# Nanobody variants against a Selenomonadaceae acylphosphatase

The target is an acylphosphatase from Selenomonadaceae.

Target sequence: MSTVIRRYACAEGRVQGVGFRMFVRQQAVMRDITGWVKNMSDGTVTMELQGAADAVEAAFDAMRAGNMFIRVDHLTIEERALLDGERSFDVRY

Starting nanobody, numbered sequentially along the chain: QVQLVESGGGLVQAGGSLRLSCAASGFLFGYYIMAWYRQAPGKEREWVAAILSEDGRTKYADSVKGRFTISRDNAKNTVYLQMNSLKPEDTAVYYCYVQFLGKYWGQGTQVTVSA

Structure prediction before any mutation:
Amino acid sequence: MSTVIRRYACAEGRVQGVGFRMFVRQQAVMRDITGWVKNMSDGTVTMELQGAADAVEAAFDAMRAGNMFIRVDHLTIEERALLDGERSFDVRY
Amino acid sequence: QVQLVESGGGLVQAGGSLRLSCAASGFLFGYYIMAWYRQAPGKEREWVAAILSEDGRTKYADSVKGRFTISRDNAKNTVYLQMNSLKPEDTAVYYCYVQFLGKYWGQGTQVTVSA
């Protein structure tokens, strides 16, 4: 149990065309994390995650671990100010 | 939560074929991976093939490419492994695996390939 935080992240690696955004959404929803995830034209995936600090870190750990299809080579993480009233985790296009 | 039951193992002559099935019970949705692993006597369990729920993309270990095909029937929540051109070195216990919210294993089914 920990305080509520918000983090921006940029994932590099085999992260587009492998179901990564749906994986991130699933990790977020199961942990009561709100925010968004989006493919970028440069091949990266960006996101913002807001929730309990231990939940947000667990979601990032799951991303770092990857799976047989997803490979995160680098995950750049930055702090962000909390947003009031955010209630969902959205896949943006 | 998720339970896996394999079937279809048995004894077959080299060059023959077998089809393994793995029925998943429980609640599977969204993003998950279904896979087959195998373990020969005295060896470590090794990955054989995988299929992604999201788009049906497959991957195979080099030792089975061109001979084995993984597929699934979404309506039955079942994954299959079609094994052709079997060799004695394919002899192993074959395990169904699902990576979902957790990691789930079946009980295993014995495949024995005789010369």

All structures and binding outcomes here are computational predictions, and none has been measured.

## 1. Y31S

The nanobody's Tyr31, in CDR1, lay against target Gly19, Phe23, Asn67 and Ile70. It also hydrogen-bonded to Asn67 and, through its own backbone, to Gln26. Predicted affinity fell sharply with serine. No reliable binding arrangement emerged, suggesting that so small a side chain could not replace the ring.

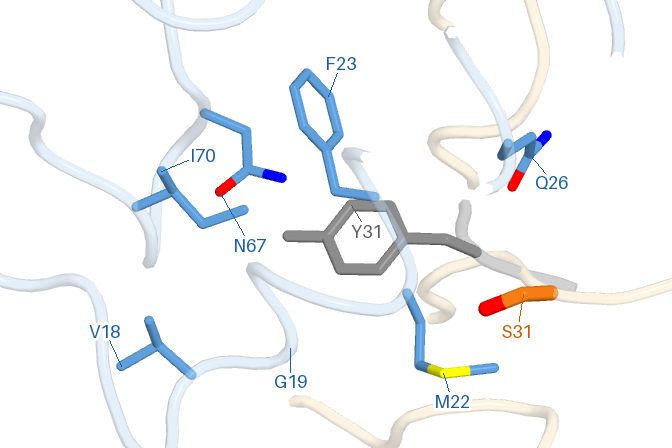
Y31S beside target Gly19, Phe23, Asn67 and Ile70, with the old side chain gray, the new one orange and target residues blue. Each close-up shows one of several predicted models, with close polar atoms joined by dashes; the description keeps to bonds found in a majority of the models.

## 2. Y31H+F100Y

Histidine replaced Tyr31, while tyrosine replaced CDR3's Phe100, which only grazed target Gln26. The pair was predicted to be damaging. The modelled placement was uncertain, and neither change could be blamed individually.

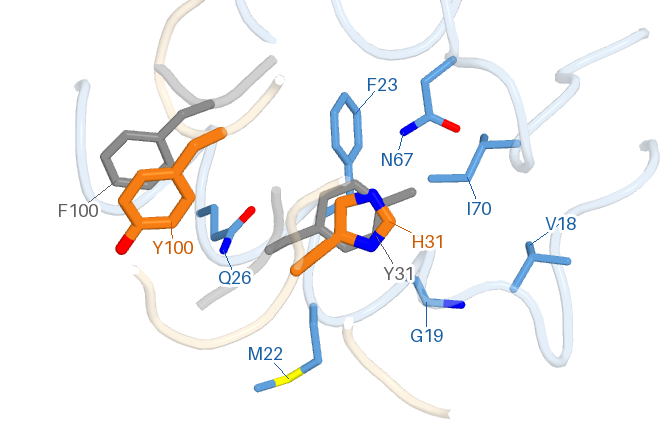
Y31H+F100Y with target Phe23, Gln26 and Asn67.

## 3. Y31F+L52P

This variant removed Tyr31's hydroxyl and put proline at CDR2's Leu52, which rested on target Phe69. It was predicted to destabilize the complex severely. No dependable model resulted, though a lost hydrogen bond or a distorted CDR2 backbone could have contributed.

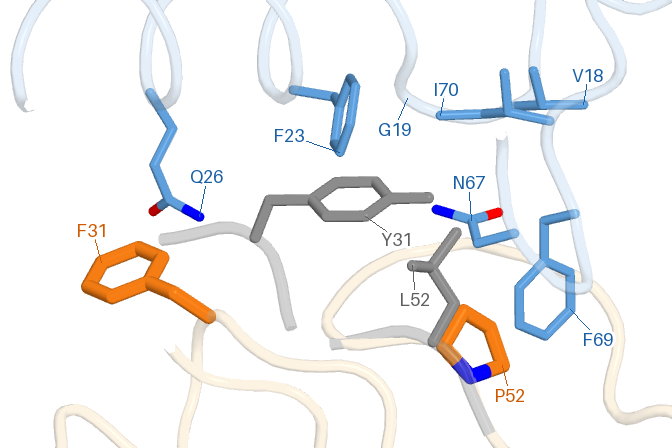
Y31F+L52P, overlaid on the earlier design's pose, with target Asn67 and Phe69.

## 4. D55N+R57L

In CDR2, Asp55 brushed target Gly17. Arg57 hydrogen-bonded to Gly17's backbone and lay against Phe69, but sat near the target's like-charged Arg14. With both replaced, predicted affinity rose, and this became the best design so far.

Asn55 took over the bond to Gly17, Leu57 contacted Val18 and Phe69, and the nanobody's Leu52 now reached Val18. Together, the changes probably relieved repulsion and improved hydrophobic packing.

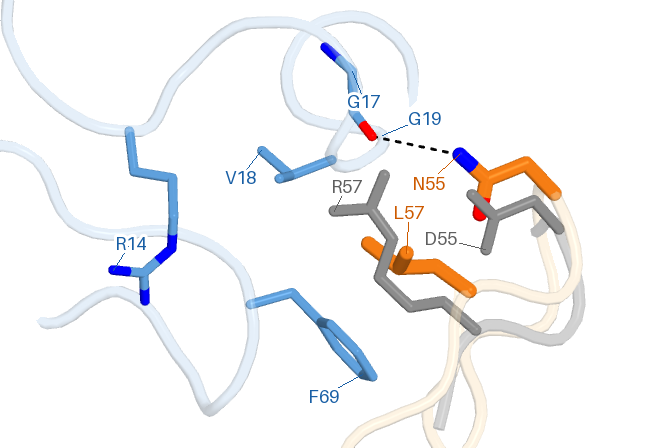
D55N+R57L with target Arg14, Gly17, Val18 and Phe69.

## 5. Y31T

Threonine replaced Tyr31, which now touched target Gly19, Met22, Phe23 and Ile70 and still bonded to Gln26 and Asn67. Predicted affinity fell. Thr31 kept only the Met22 contact and the backbone bond to Gln26, and the nanobody's Glu54 lost contact with Gly19. Threonine was apparently too short to span the site.

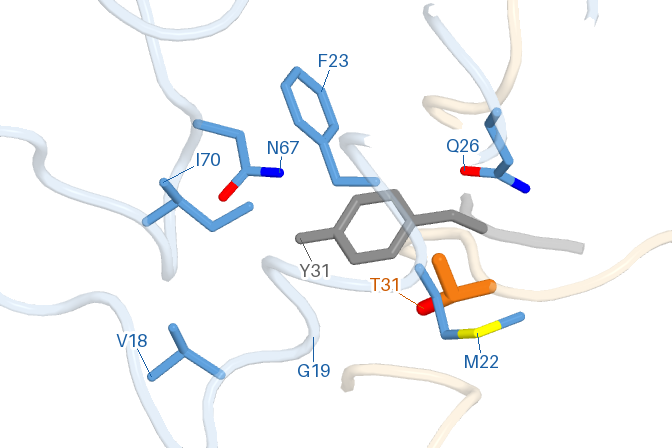
Y31T with target Met22, Phe23, Gln26 and Asn67.

## 6. Y31H+L101F

Histidine at Tyr31 was paired with phenylalanine at CDR3's Leu101, which lay against target Gln26 and Met30. The combination was predicted to destabilize the complex.

Phe101 kept leucine's partners. His31 preserved most of tyrosine's interactions and added a bond to target Gly19's backbone, but missed Ile70. Its shorter reach may have mattered, as may the extra bulk at 101.

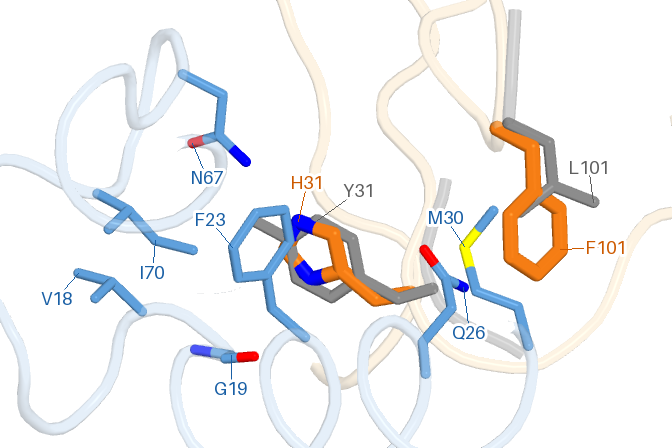
Y31H+L101F with target Gly19, Phe23, Met30 and Ile70.

## 7. L52N

Asparagine replaced Leu52, which sat against target Val18 and Phe69. This was predicted to be highly damaging. Asn52 kept Phe69 but traded packing on Val18 for a bond to its backbone. That bond perhaps failed to repay the cost of burying this short amide.

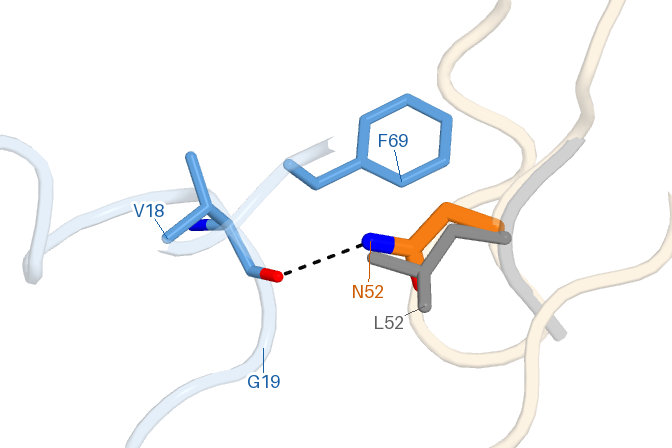
L52N with target Val18 and Phe69.

## 8. G30L

CDR1's Gly30, in marginal contact with target Gln26, became leucine. The change was predicted to be tolerated, with no clear benefit, and was not kept. Leu30 reached target Arg25 and Gln26, the nanobody's Phe29 gained a backbone bond to Gln26, and Tyr31 settled against Asn67. Added contact with polar surface may be worth little here.

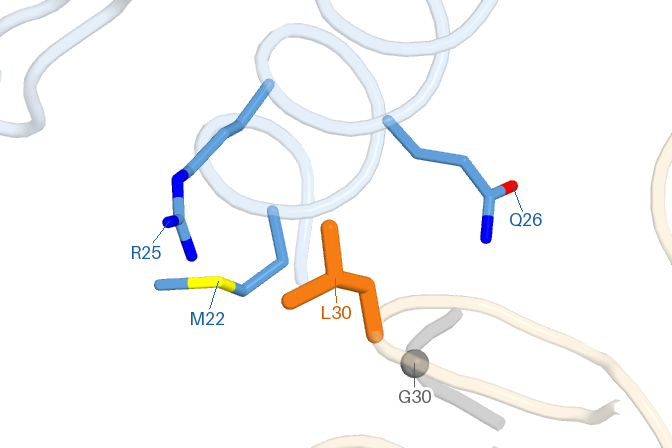
G30L with target Arg25 and Gln26.

## 9. A50M+Y97I

Methionine replaced CDR2's Ala50, which nestled against target Met68 and Phe69, and isoleucine replaced CDR3's Tyr97, which had no consistent target contact. Predicted affinity dropped steeply.

Met50 kept the same partners and Ile97 gained none, so the contacts did not explain the loss. Crowding at 50 or disturbed packing within the nanobody were both possible.

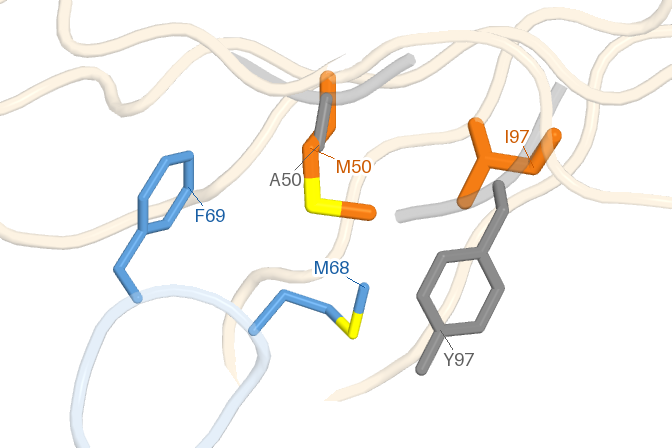
A50M+Y97I with target Met68 and Phe69.

## 10. A50V+L57E

Valine replaced Ala50 beside target Met68 and Phe69, and glutamate replaced Leu57 beside Val18 and Phe69. A large destabilization was predicted. With no trustworthy model, the cause was uncertain, but a branched residue in a tight space or a charge against hydrophobic surface could each be costly.

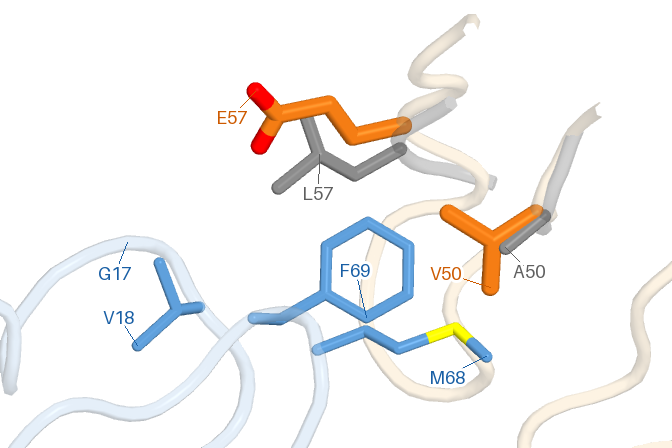
A50V+L57E, overlaid on the earlier design's pose, with target Val18, Met68 and Phe69.

## 11. L52Q

Glutamine replaced Leu52 against target Val18 and Phe69. Predicted affinity held about steady, and leucine was retained.

Like asparagine, Gln52 bonded to Val18's backbone and touched Phe69, although the nanobody's Asn55 lost its bond to Gly17. The contacts did not explain why the two amides fared so differently. Glutamine's extra methylene may have allowed a less strained fit.

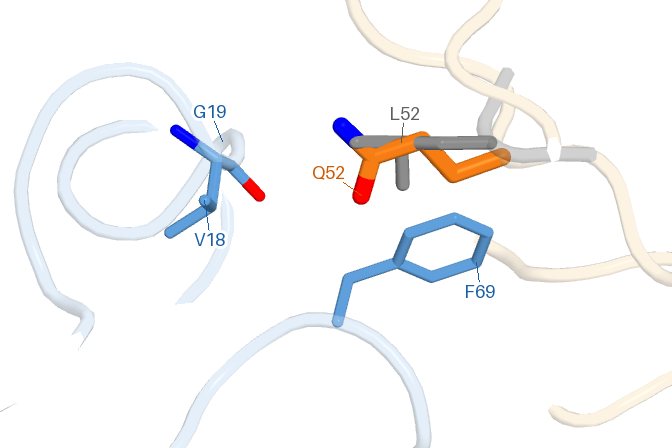
L52Q with target Val18 and Phe69.

## 12. Y31F

This change removed only Tyr31's hydroxyl, from a side chain that hydrogen-bonded to target Asn67. It was predicted to be damaging. Phe31 kept the contacts with Gly19, Met22, Phe23 and Ile70 and the backbone bond to Gln26. Only the Asn67 bond disappeared, implying that the hydroxyl contributed in its own right.

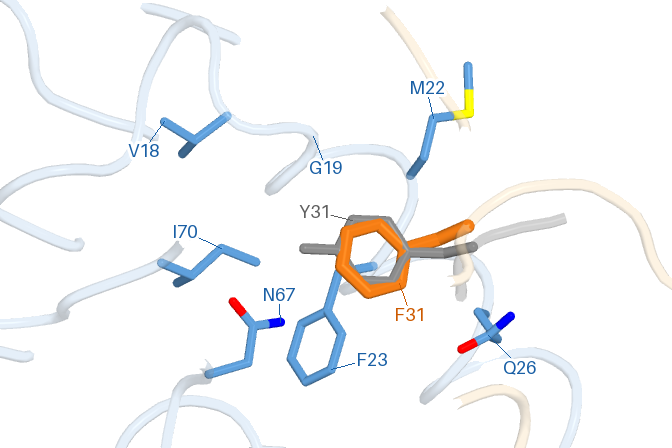
Y31F with target Phe23, Asn67 and Ile70.

## 13. I33V+A35G

Two CDR1 residues were shortened: Ile33, which touched target Asn67 and Phe69, and Ala35, which made no lasting target contact. Predicted affinity fell.

Val33 kept its partners, Gly35 had none, and the nanobody's Gln99 gained a bond to target Gly66's backbone. However, CDR2 lost the contacts of Leu52 with Val18, Glu54 with Gly19 and Asn55 with Gly17. The smaller residues may have let the interface shift.

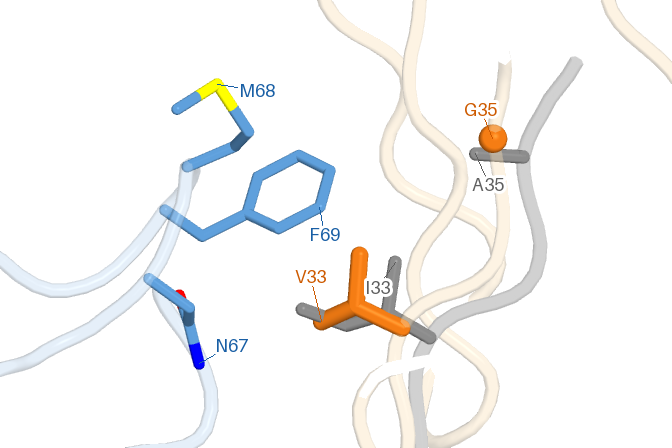
I33V+A35G with target Asn67, Met68 and Phe69.

## 14. Q99E+F100W

In CDR3, Gln99 and Phe100 only skimmed target Asn67 and Gln26, respectively. Replacing them was predicted to be advantageous, and both changes joined the best design so far.

Glu99 lightly touched Gly66 and Asn67, and Trp100 remained at the fringe of Gln26. These faint contacts did not account for the gain, which might have come from loop shape or overall charge.

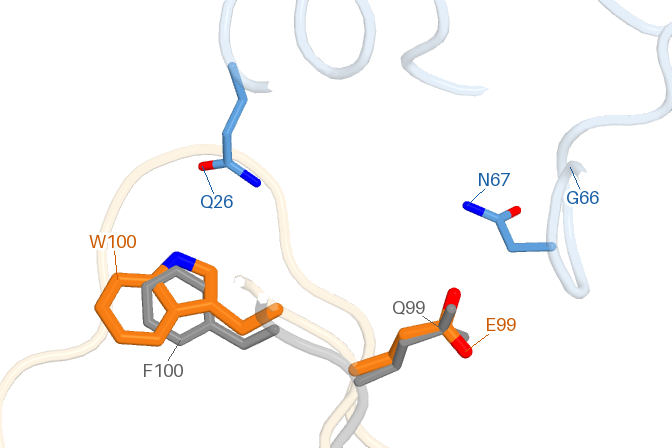
Q99E+F100W with target Gln26, Gly66 and Asn67.

## 15. L52Y

Tyrosine replaced Leu52 at its contact with target Val18 and Phe69. A steep loss of affinity was predicted. The nanobody could not be placed reliably, suggesting that a rigid ring was too bulky where leucine and glutamine had fitted.

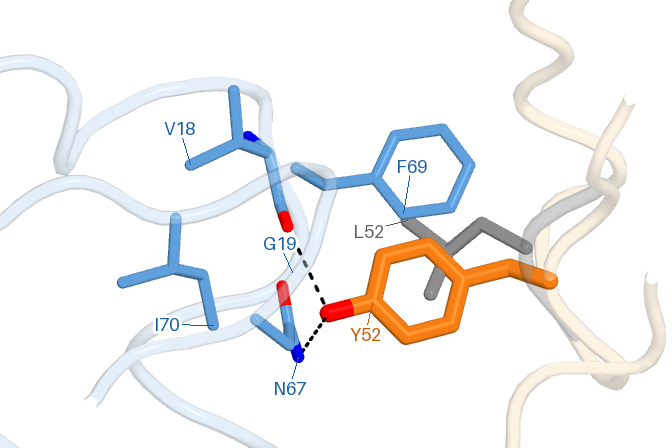
L52Y with target Val18 and Phe69.

## 16. Y31V+L101Q

Valine replaced the extensively engaged Tyr31, and glutamine replaced Leu101 beside target Gln26 and Met30. The pair was predicted to destabilize the complex greatly.

Val31 kept only Met22 and the backbone bond to Gln26, while Gln101 made no consistent contact. The nanobody's Glu54 gave up packing on Gly19 and Met22 for a bond to Gly19's backbone. Lost packing across all three CDRs was the likely cause.

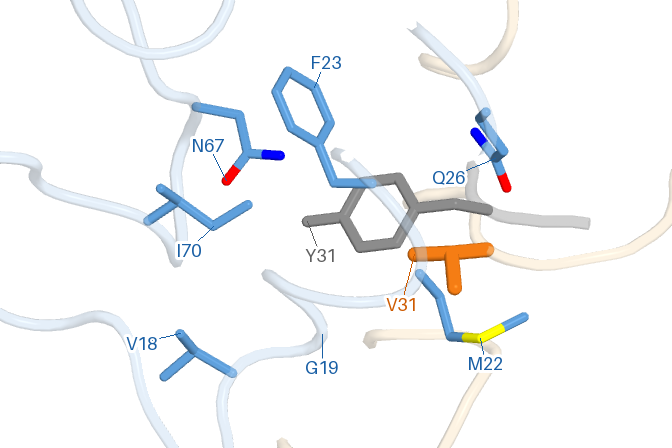
Y31V, from Y31V+L101Q, with target Met22, Phe23 and Gln26.

## 17. L52F+L57W

Aromatic residues replaced Leu52 and Leu57, which both rested on target Val18 and Phe69. Predicted affinity fell sharply. No convincing complex emerged. As with L52Y, crowding seemed likely, although the two changes could not be separated.

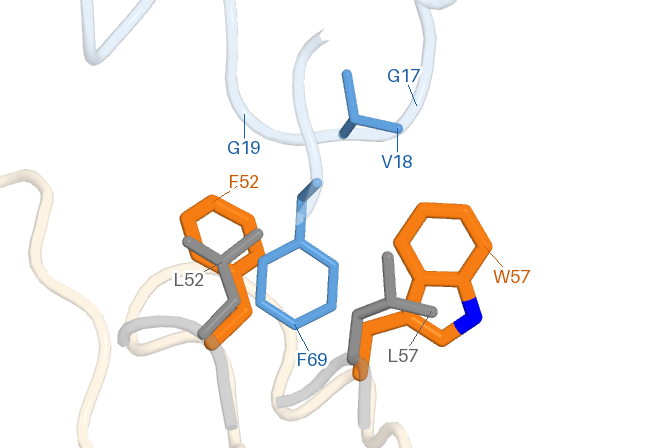
L52F+L57W with target Val18 and Phe69.

## 18. E54V

Valine replaced CDR2's Glu54, which lay against target Gly19 and Met22. The change was predicted to stabilize the complex and was kept. Val54 touched only Met22, so the gain came despite less contact. A small hydrophobic side chain probably suited that methionine better than a carboxylate, which is costly to shield from water.

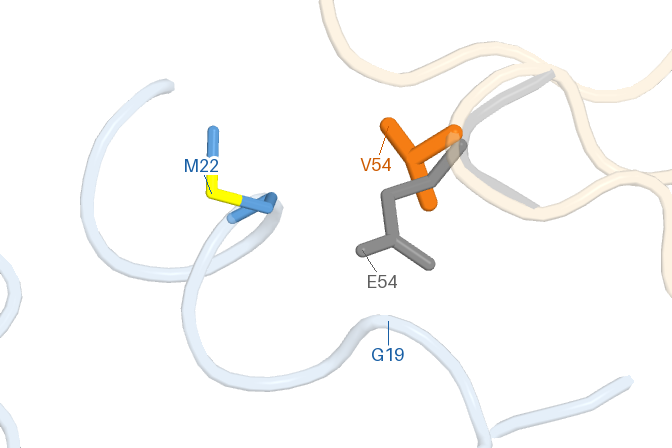
E54V with target Gly19 and Met22.

## The best design and what this target wants

The best design carried E54V, D55N, R57L, Q99E and F100W. Its predicted affinity was far above that of the starting nanobody, and its interface was modelled with confidence.

Final sequence: QVQLVESGGGLVQAGGSLRLSCAASGFLFGYYIMAWYRQAPGKEREWVAAILSVNGLTKYADSVKGRFTISRDNAKNTVYLQMNSLKPEDTAVYYCYVEWLGKYWGQGTQVTVSA

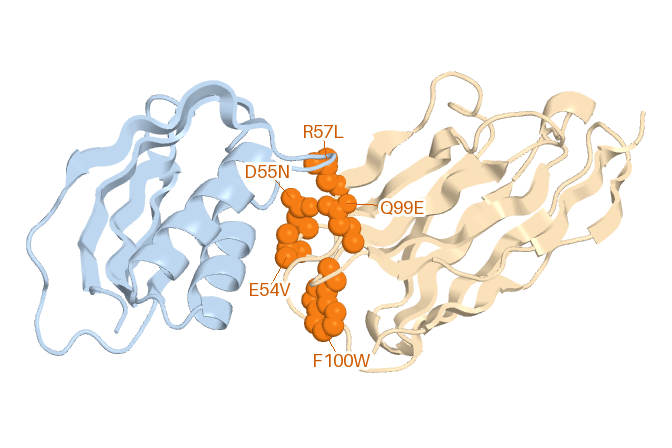
The final complex, with the target pale blue, the nanobody pale orange and the changed side chains as orange spheres.

The predictions favor tyrosine at nanobody position 31. Its ring covered target Gly19, Met22, Phe23 and Ile70, its hydroxyl bonded to Asn67, and its backbone bonded to Gln26. Every variant that replaced it fared worse.

They also favor compact hydrophobic residues around the target's loops: Ile33 and Ala50 against Met68 and Phe69, and Leu52 and Leu57 against Val18 and Phe69. Framework residues Trp47 and Lys59, never varied, completed this patch, with Trp47 against Met68 and Lys59 lying on Phe69 and bonding to Met68's backbone. On the target's helix, Val54 met Met22 and Leu101 met Met30. Asn55, Glu99 and Trp100 were favored only as members of pairs.

The predictions argue against shrinking position 31 or removing its hydroxyl, and against tyrosine or asparagine at 52, where glutamine was tolerated. Less certainly, because the evidence came from paired changes, they discourage enlarging Ala50, placing charge or a large ring at 57, and making 101 polar.